# Editing a minibinder against a bacterial bAvd-like protein

The target, a bacterial bAvd-like domain-containing protein, possibly shown as a single domain: MKNFLSTPPPEGFEAPLIHVFCDFYKKIYFISQKIPKRDRFGIFAKIENICLEIINLIIAASLEIKINKFPILTSARIKIETLKRLIRITYELNVIERKKYLNLESDLQEISKMTNGWIKYLK

The starting binder, 69 residues long: SPERTIERIVRILREIAERNGFSPEKTREMIEEFLAKASAAIEESDAPDDELKEELYAIYYAVPSKFLQ

Computed backbone of the complex, before any changes:
């Protein structure tokens, strides 16, 4: 749990999801530095932007009242699915190696289950 | 596997307890409540592992709210 925004950080049980996802983003950031410029400013730039959007949505969901959390988390879920597809594409294009791909895919599966669990809890 | 997910959630709950200054007794109560609900969910369900994993995280979100003010 840590403060990367000027607003107070989310509290309690939401913090692990934010923490896990920020760790995933850090992996993306460091991989991006080691790939060719075409891919860094192409597909990886899109991946990084989507990661930042998801972080924003998770924090927004943490701060909102219960009724408003559901649509925000649904938006995050959709963007997580987009990330899964884009990461798979980077592997299919040989931008990242198989070991990196499997590690990132495993992270996204866990993030997806945590997010879906939160959505299920709210219903 | 659901068992690995349970182990991960217990580690998360211990971290939450530590960060919030829970007594050892409060920490144990929180983890035991999660484990009881998790065990019941596994016993009741023939669901695929993915659905069961989502249910375990839903239980996780429900349990700490009782212990976090």
């Amino acid at each position: 749990m840590k403060n990367f925004l000027s607003t107070p950080p989310p509290e309690g049980f939401e913090a692990p999801l934010i923490h896990v996802f920020c760790d995933f983003y850090k992996k993306i950031y460091f991989i991006s530095q080691k790939i060719p410029k075409r891919d860094r400013f192409g597909i990886f730039a899109k991946i990084e932007n989507i990661c930042l959007e998801i972080i924003n949505l998770i924090i927004a969901a943490s701060l909102e009242i219960k009724i408003n959390k559901f649509p925000i988390l649904t938006s995050a879920r959709i963007k997580i699915e987009t990330l899964k597809r884009l990461i798979r594409i980077t592997y299919e294009l040989n931008v990242i190696e198989r070991k990196k791909y499997l590690n990132l895919e495993s992270d996204l599966q866990e993030i997806s289950k945590m997010t879906n669990g939160w959505i299920k809890y709210l219903k | 596997s659901p068992e690995r997910t349970i182990e991960r959630i217990v580690r998360i709950l211990r971290e939450i307890a530590e960060r919030n200054g829970f007594s050892p007794e409060k920490t144990r109560e929180m983890i035991e409540e999660f484990l009881a609900k998790a065990s019941a969910a596994i016993e009741e369900s023939d669901a695929p592992d993915d659905e069961l994993k989502e249910e375990l995280y839903a239980i996780y979100y429900a349990v700490p709210s009782k212990f976090l003010q």

The site had two parts: a helical stretch of the target from Glu110 to Tyr121, and a patch near its N-terminus around Phe13 and Pro16. The binder's third helix made most of the starting contacts, while its first helix set Arg8 against target Glu110 and Ile12 against target Pro16.

All structures and binding effects described here came from computation, not experiment. Every edit was made in the binder, and each design was compared with the working design, the best one up to that point.

## 1. Position 64

The first design had isoleucine in place of Pro64, which rested against target Phe13 from the third helix. For this binder, the edit was predicted to hinder binding severely, and it was dropped. No reliable complex emerged. Isoleucine ordinarily suits both a helix and an aromatic neighbor, so simple chemistry did not explain the loss.

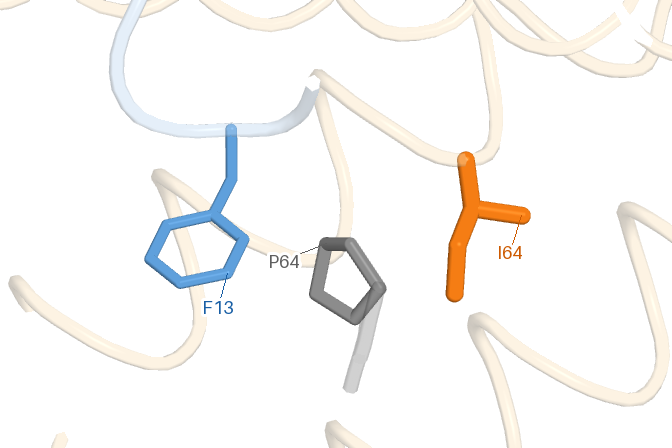
Isoleucine in place of Pro64 near target Phe13, overlaid on the earlier pose, with the old side chain gray, the new one orange and target residues blue. Here and below, any dashes link polar atoms that lie close in one sampled model; only those that persist from model to model count as bonds in the text.

## 2. Position 62

Next came glycine in place of Ala62, whose methyl group lay against target Tyr121. In silico, affinity improved, and this became the working design. Gly62 only grazed the ring. Removing the methyl may have let the third helix settle more comfortably beside Tyr121, despite glycine's usual cost to helix stability.

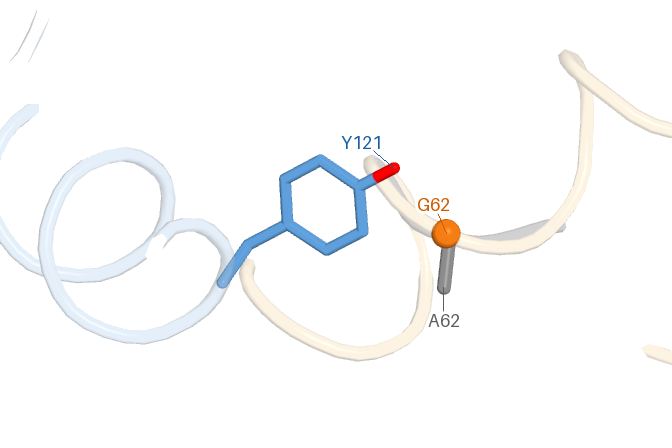
Glycine in place of Ala62, beside target Tyr121.

## 3. Positions 54 and 68

This design put methionine in place of Glu54 and isoleucine in place of Leu68. Glu54 had leaned on target Lys113 and Asn116, hydrogen-bonding to the latter, while Leu68 touched target Pro10 and Phe13. The pair was classed as strongly affinity-reducing in the prediction and was discarded.

Met54 still touched Asn116 but made no hydrogen bond, and Ile68 kept only Phe13. Binder Tyr60 gained target Pro16, while binder Ile16 and Pro64 lost Phe13. The missing hydrogen bond was a plausible cost, though neither edit was tested alone.

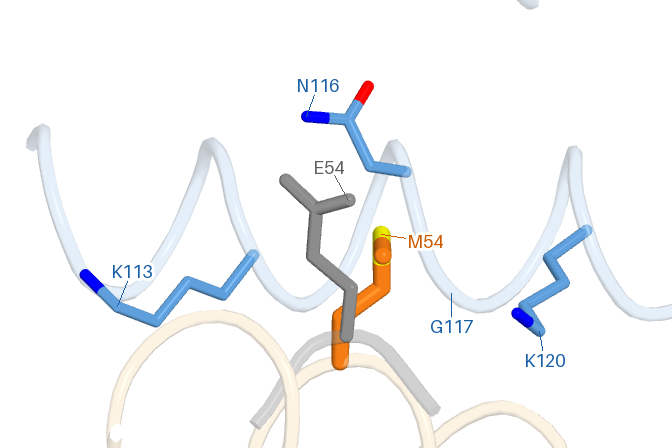
Methionine in place of Glu54, with target Lys113, Asn116, Gly117 and Lys120.

## 4. Positions 50 and 58

Glutamine in place of Asp50 came with asparagine in place of Ala58. Asp50 had formed a salt bridge with target Lys113, and Ala58 nestled against target Gly117, Lys120 and Tyr121. The model suggested that these edits greatly hindered recognition of the target, so neither was kept. The binder could not be placed with confidence. Losing the charge, crowding the snug space at 58, or both could have been responsible.

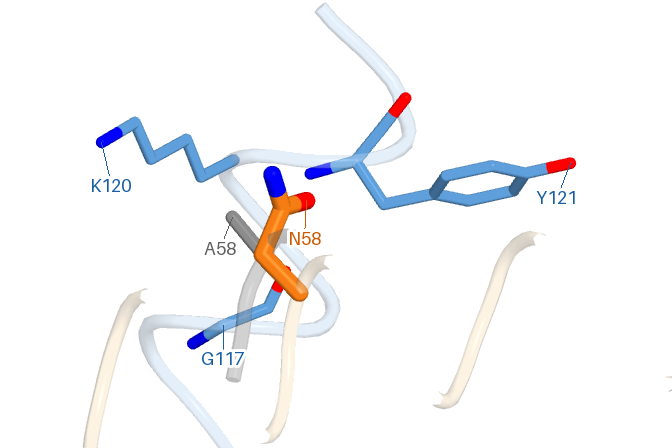
Asparagine in place of Ala58, with target Gly117, Lys120 and Tyr121.

## 5. Positions 8 and 64

Here the edits were asparagine in place of Arg8, the salt-bridge partner of target Glu110, and isoleucine in place of Pro64, the neighbor of target Phe13. With both present, the binder was expected to bind far worse, and the working design stood. No dependable pose was found. Asparagine lacks arginine's reach and charge, but Ile64 alone had already fared badly, so this said little about Arg8.

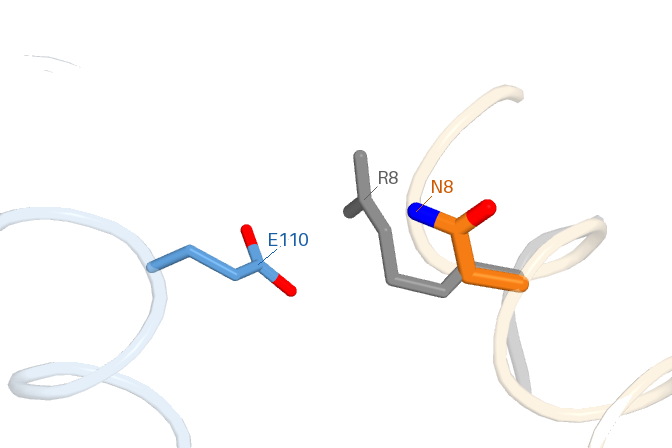
Asparagine in place of Arg8 near target Glu110, overlaid on the earlier pose.

## 6. Positions 20, 60 and 64

This design had lysine in place of Asn20, methionine in place of Tyr60 and isoleucine in place of Pro64. Asn20 had brushed target Glu11. Tyr60 and Pro64 both touched target Phe13, with Tyr60 also hydrogen-bonding to its backbone. After these edits, predicted affinity was much lower, and they were set aside. The binding mode was uncertain. Two neighbors of Phe13 had changed at once, but no single cause could be identified.

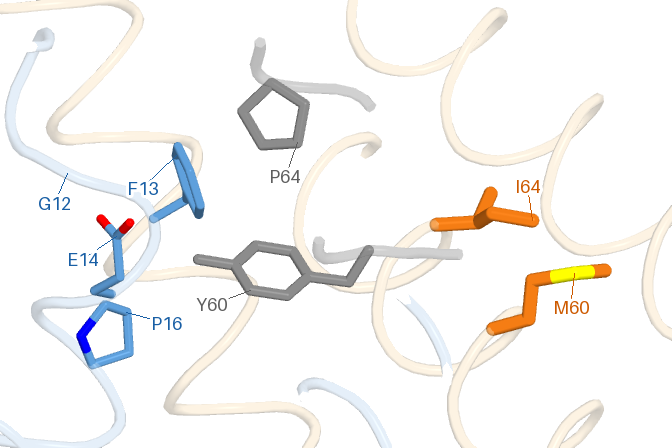
Methionine in place of Tyr60 and isoleucine in place of Pro64, overlaid on the earlier pose near target Gly12, Phe13, Glu14 and Pro16.

## 7. Positions 55 and 61

Lysine in place of Glu55 accompanied arginine in place of Tyr61. Glu55 lay at the edge of contact with target Lys120, while the Tyr61 ring covered target Gly117, Trp118 and Tyr121. For this binder, the edits were predicted to hinder binding severely and were rejected. No convincing complex formed. Arginine probably suited the largely nonpolar patch poorly, and Lys55 may have been repelled by Lys120.

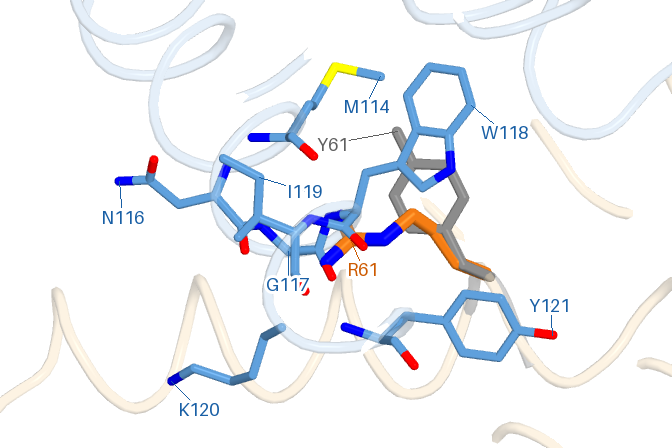
Arginine in place of Tyr61, overlaid on the earlier pose near target Met114, Gly117, Trp118 and Tyr121.

## 8. Position 39

The edit was glutamate in place of Ser39, a second-helix residue with no lasting target contact. In silico, affinity declined relative to the working design, so serine stayed. Glu39 made no lasting contact either, leaving the decline unexplained by the interface.

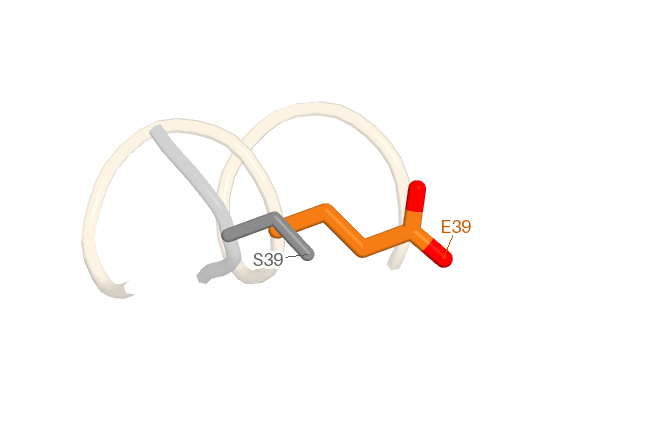
Glutamate in place of Ser39, with no target residue close enough to be drawn.

## 9. Positions 54 and 57

This design used glutamine in place of Glu54 and methionine in place of Tyr57. Glu54 had hydrogen-bonded to target Asn116. Tyr57 hydrogen-bonded to target Glu110 and lay across it and target Lys113 and Met114. The prediction classed the pair as sharply affinity-reducing, and it was not retained. No pose could be trusted. Glutamine can still hydrogen-bond but lacks charge, and methionine offers neither ring nor hydroxyl; either loss may have mattered.

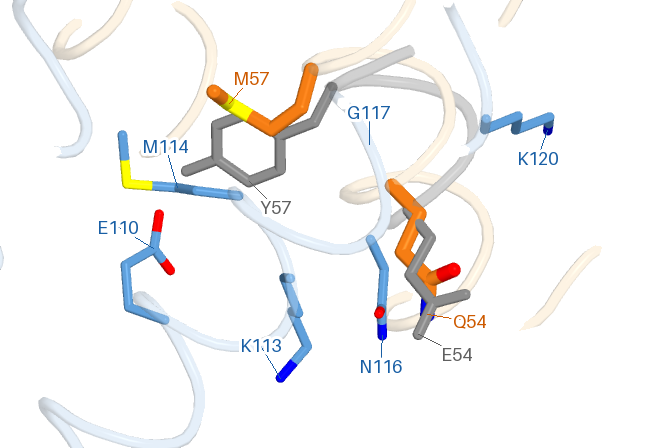
Methionine in place of Tyr57 and glutamine in place of Glu54, with target Glu110, Lys113, Met114 and Asn116.

## 10. Positions 54, 58 and 61

The edits were glutamine in place of Glu54, leucine in place of Ala58 and valine in place of Tyr61. The original residues had together covered target Lys113, Asn116, Gly117, Trp118, Lys120 and Tyr121. The model suggested much poorer recognition, and the working design was unchanged. The binder found no well-defined position. A target glycine allows a partner helix to approach closely, so leucine may have obstructed that approach while valine left the ring's space unfilled.

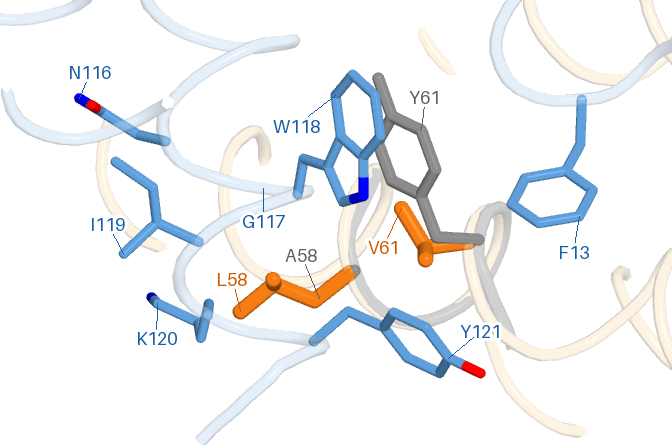
Valine in place of Tyr61 and leucine in place of Ala58, overlaid on the earlier pose near target Gly117, Trp118, Lys120 and Tyr121.

## 11. Position 53

This design had glutamate in place of Lys53, which had lain against target Lys113. With this edit, the binder was expected to bind better, and it became the working design. Glu53 kept the contact and added a salt bridge to Lys113. Turning a like-charged pair into an attractive one apparently outweighed the new acid's closeness to target Glu110.

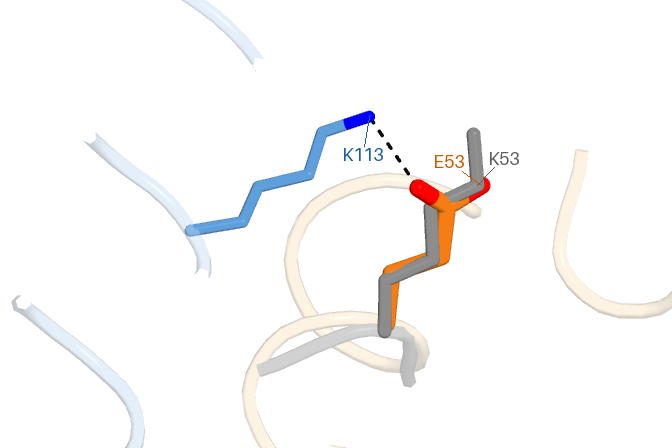
Glutamate in place of Lys53, beside target Lys113.

## 12. Positions 2, 54 and 60

Leucine in place of Pro2 joined aspartate in place of Glu54 and methionine in place of Tyr60. Pro2 had no stable target contact, and Tyr60 now only skimmed target Pro16. Glu54 touched target Lys113, hydrogen-bonded to target Asn116 and formed a salt bridge with target Lys120. After these edits, computed affinity was far lower, and none was kept.

The binder shifted. Leu2 remained off the interface, and Met60 met target Pro16 and Met114, but Asp54 lost both polar links. The first helix gained contacts, while binder Asp50 lost its bridge to Lys113 and binder Ala58 left target Gly117. Aspartate may have been too short to do glutamate's job.

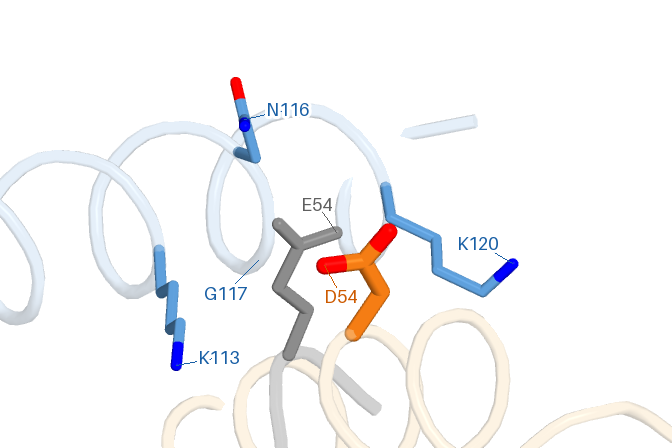
Aspartate in place of Glu54, with target Lys113, Asn116, Gly117 and Lys120.

## 13. Positions 12, 16 and 64

This design combined leucine in place of Ile12, valine in place of Ile16 and isoleucine in place of Pro64. Ile12 had rested on target Pro16; the other two had no persistent target contact at this stage. For this binder, the edits were predicted to help binding, and all three were carried forward.

Leu12 lightly touched target Pro16, Val20 and Met114, Val16 grazed Pro16, and Ile64 settled on target Phe13, as did binder Leu68. Binder Arg19 gained a hydrogen bond to target His19, and binder Ser65 gained one to target Tyr121. Ile64 had appeared in three much poorer designs, so its effect seemed to depend on context. The first-helix edits may have made room for it, although Glu53 was also new since those attempts.

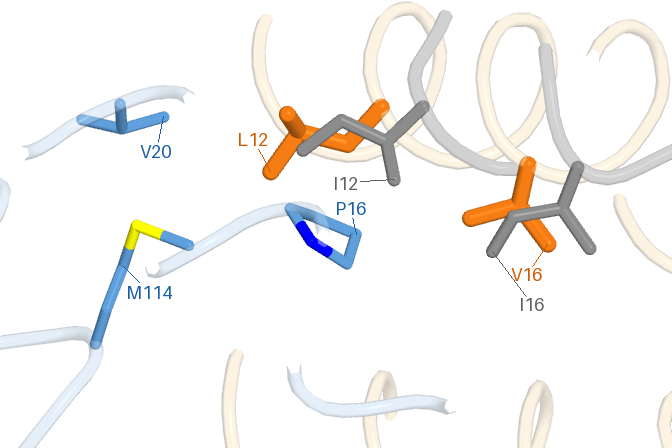
Leucine in place of Ile12 and valine in place of Ile16, with target Pro16, Val20 and Met114.

## 14. Positions 60 and 65

Methionine in place of Tyr60 came with aspartate in place of Ser65. Tyr60 had pressed against target Pro16, and Ser65 hydrogen-bonded to target Tyr121. In silico, affinity rose, making this the working design.

Met60 stayed on Pro16, and Asp65 both hydrogen-bonded to Tyr121 and lay against it. Binder Arg19 gained a salt bridge with target Glu14, binder Ile64 moved from target Phe13 to Pro16, and binder Leu68 also left Phe13. A carboxylate is a good acceptor for a tyrosine hydroxyl, which may have helped, but the edits shared the credit. Met60 had previously appeared in two much poorer combinations.

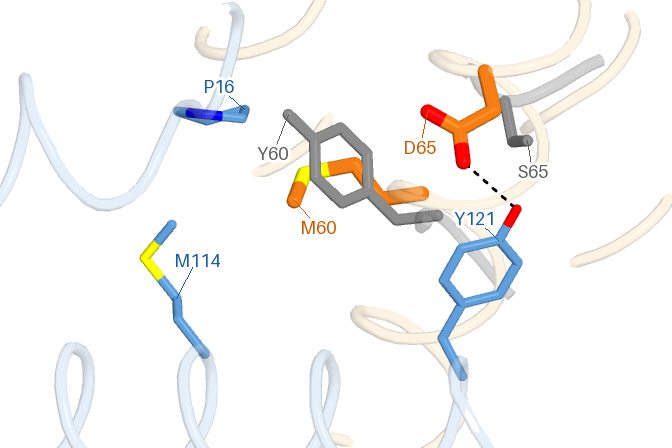
Aspartate in place of Ser65 and methionine in place of Tyr60, with target Pro16, Met114 and Tyr121.

## 15. Positions 53 and 55

This design had aspartate in place of Glu53 and serine in place of Glu55. Glu53 bridged to target Lys113 near target Glu110, and Glu55 scarcely reached target Lys120. The prediction classed the pair as roughly affinity-neutral, so the working design was retained. Asp53 kept the salt bridge without the close approach to Glu110, and Ser55 hydrogen-bonded to Lys120. Either acid seemed able to serve at 53.

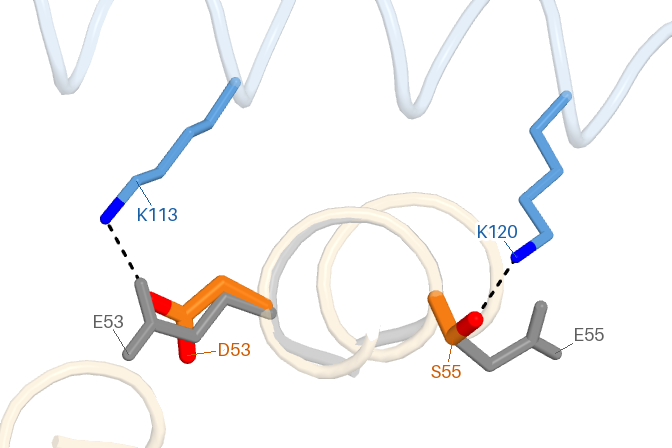
Aspartate in place of Glu53 and serine in place of Glu55, with target Lys113 and Lys120.

## 16. Positions 53, 57 and 68

The edits were lysine in place of Glu53, valine in place of Tyr57 and isoleucine in place of Leu68. Glu53 had paired with target Lys113, Tyr57 hydrogen-bonded to target Glu110 while covering Lys113 and target Met114, and Leu68 touched target Glu14. The model suggested that recognition suffered greatly, and the edits were dropped.

Lys53 touched Lys113 without a salt bridge, Val57 met Met114 and target Gly117 without a hydrogen bond, and Ile68 lay on target Phe13. Binder Val16 and Tyr61 gained target Pro16, but Tyr61 lost Gly117 and its hydrogen bond to the Met114 backbone. Design 11 implicated the charge reversal, and losing the tyrosine probably added to the cost.

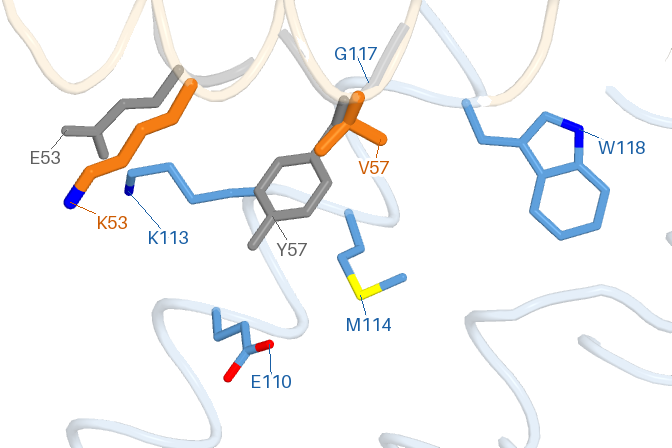
Valine in place of Tyr57 and lysine in place of Glu53, with target Glu110, Lys113, Met114 and Gly117.

## 17. Positions 16 and 57

Isoleucine in place of Val16 accompanied histidine in place of Tyr57. Val16 had touched target Glu14, and Tyr57 spanned target Lys113 and Met114 to hydrogen-bond with target Glu110. With these edits, the binder was expected to bind worse, so they were not adopted. Ile16 and binder Tyr61 met target Pro16. His57 preserved the packing but lost the hydrogen bond, suggesting that tyrosine's reach mattered, though Ile16 may also have contributed.

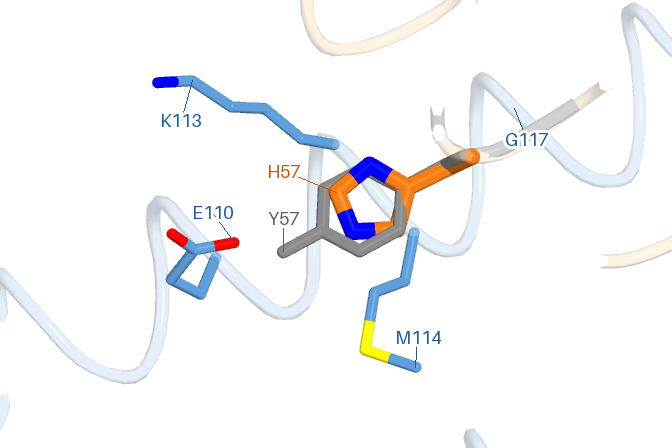
Histidine in place of Tyr57, with target Glu110, Lys113, Met114 and Gly117.

## The resulting binder

Design 14 was the best overall: SPERTIERIVRLLREVAERNGFSPEKTREMIEEFLAKASAAIEESDAPDDELEEELYAIMYGVIDKFLQ

It carried Leu12, Val16, Glu53, Met60, Gly62, Ile64 and Asp65. Its interface was modelled with confidence, and its predicted binding was far better than that of the starting design.

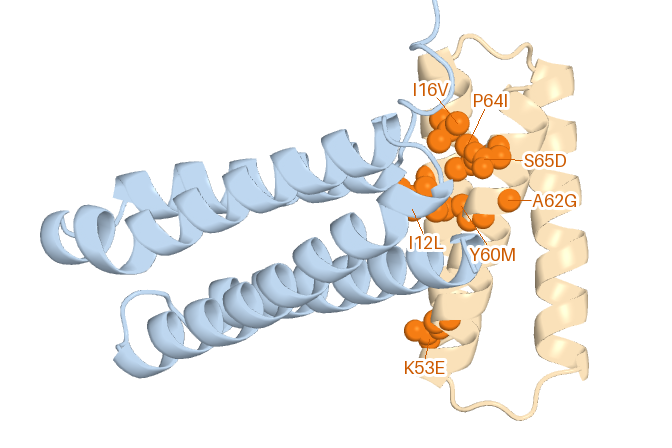
The whole final complex, with the target pale blue, the binder pale orange and side chains that differ from the start as orange spheres.

## What this target wants

The predictions favored a third helix lying close along the target's Glu110 to Tyr121 stretch. Binder positions 50 and 53 suited acids facing target Lys113, and position 54 suited glutamate reaching target Asn116. Tyr57 supplied a ring for target Lys113 and Met114 and a hydroxyl for target Glu110. Small Ala58 and aromatic Tyr61 covered the patch around target Gly117, Trp118 and Tyr121, with glycine preferred to alanine at binder position 62 and Asp65 accepting a hydrogen bond from Tyr121.

At the other part of the site, the favored combination placed nonpolar Met60 and Ile64 on target Pro16, with Leu12 and Val16 in the first helix. Binder Arg19 engaged target Glu14 and His19. These choices appeared to depend on one another, and Ile64 alone was strongly disfavored in the starting binder.

The predictions argued against lysine at binder position 53 and glutamate at 39. They also disfavored every design that enlarged Ala58 or replaced Glu54, Tyr57 or Tyr61, although each of those edits came with others, leaving their individual costs uncertain.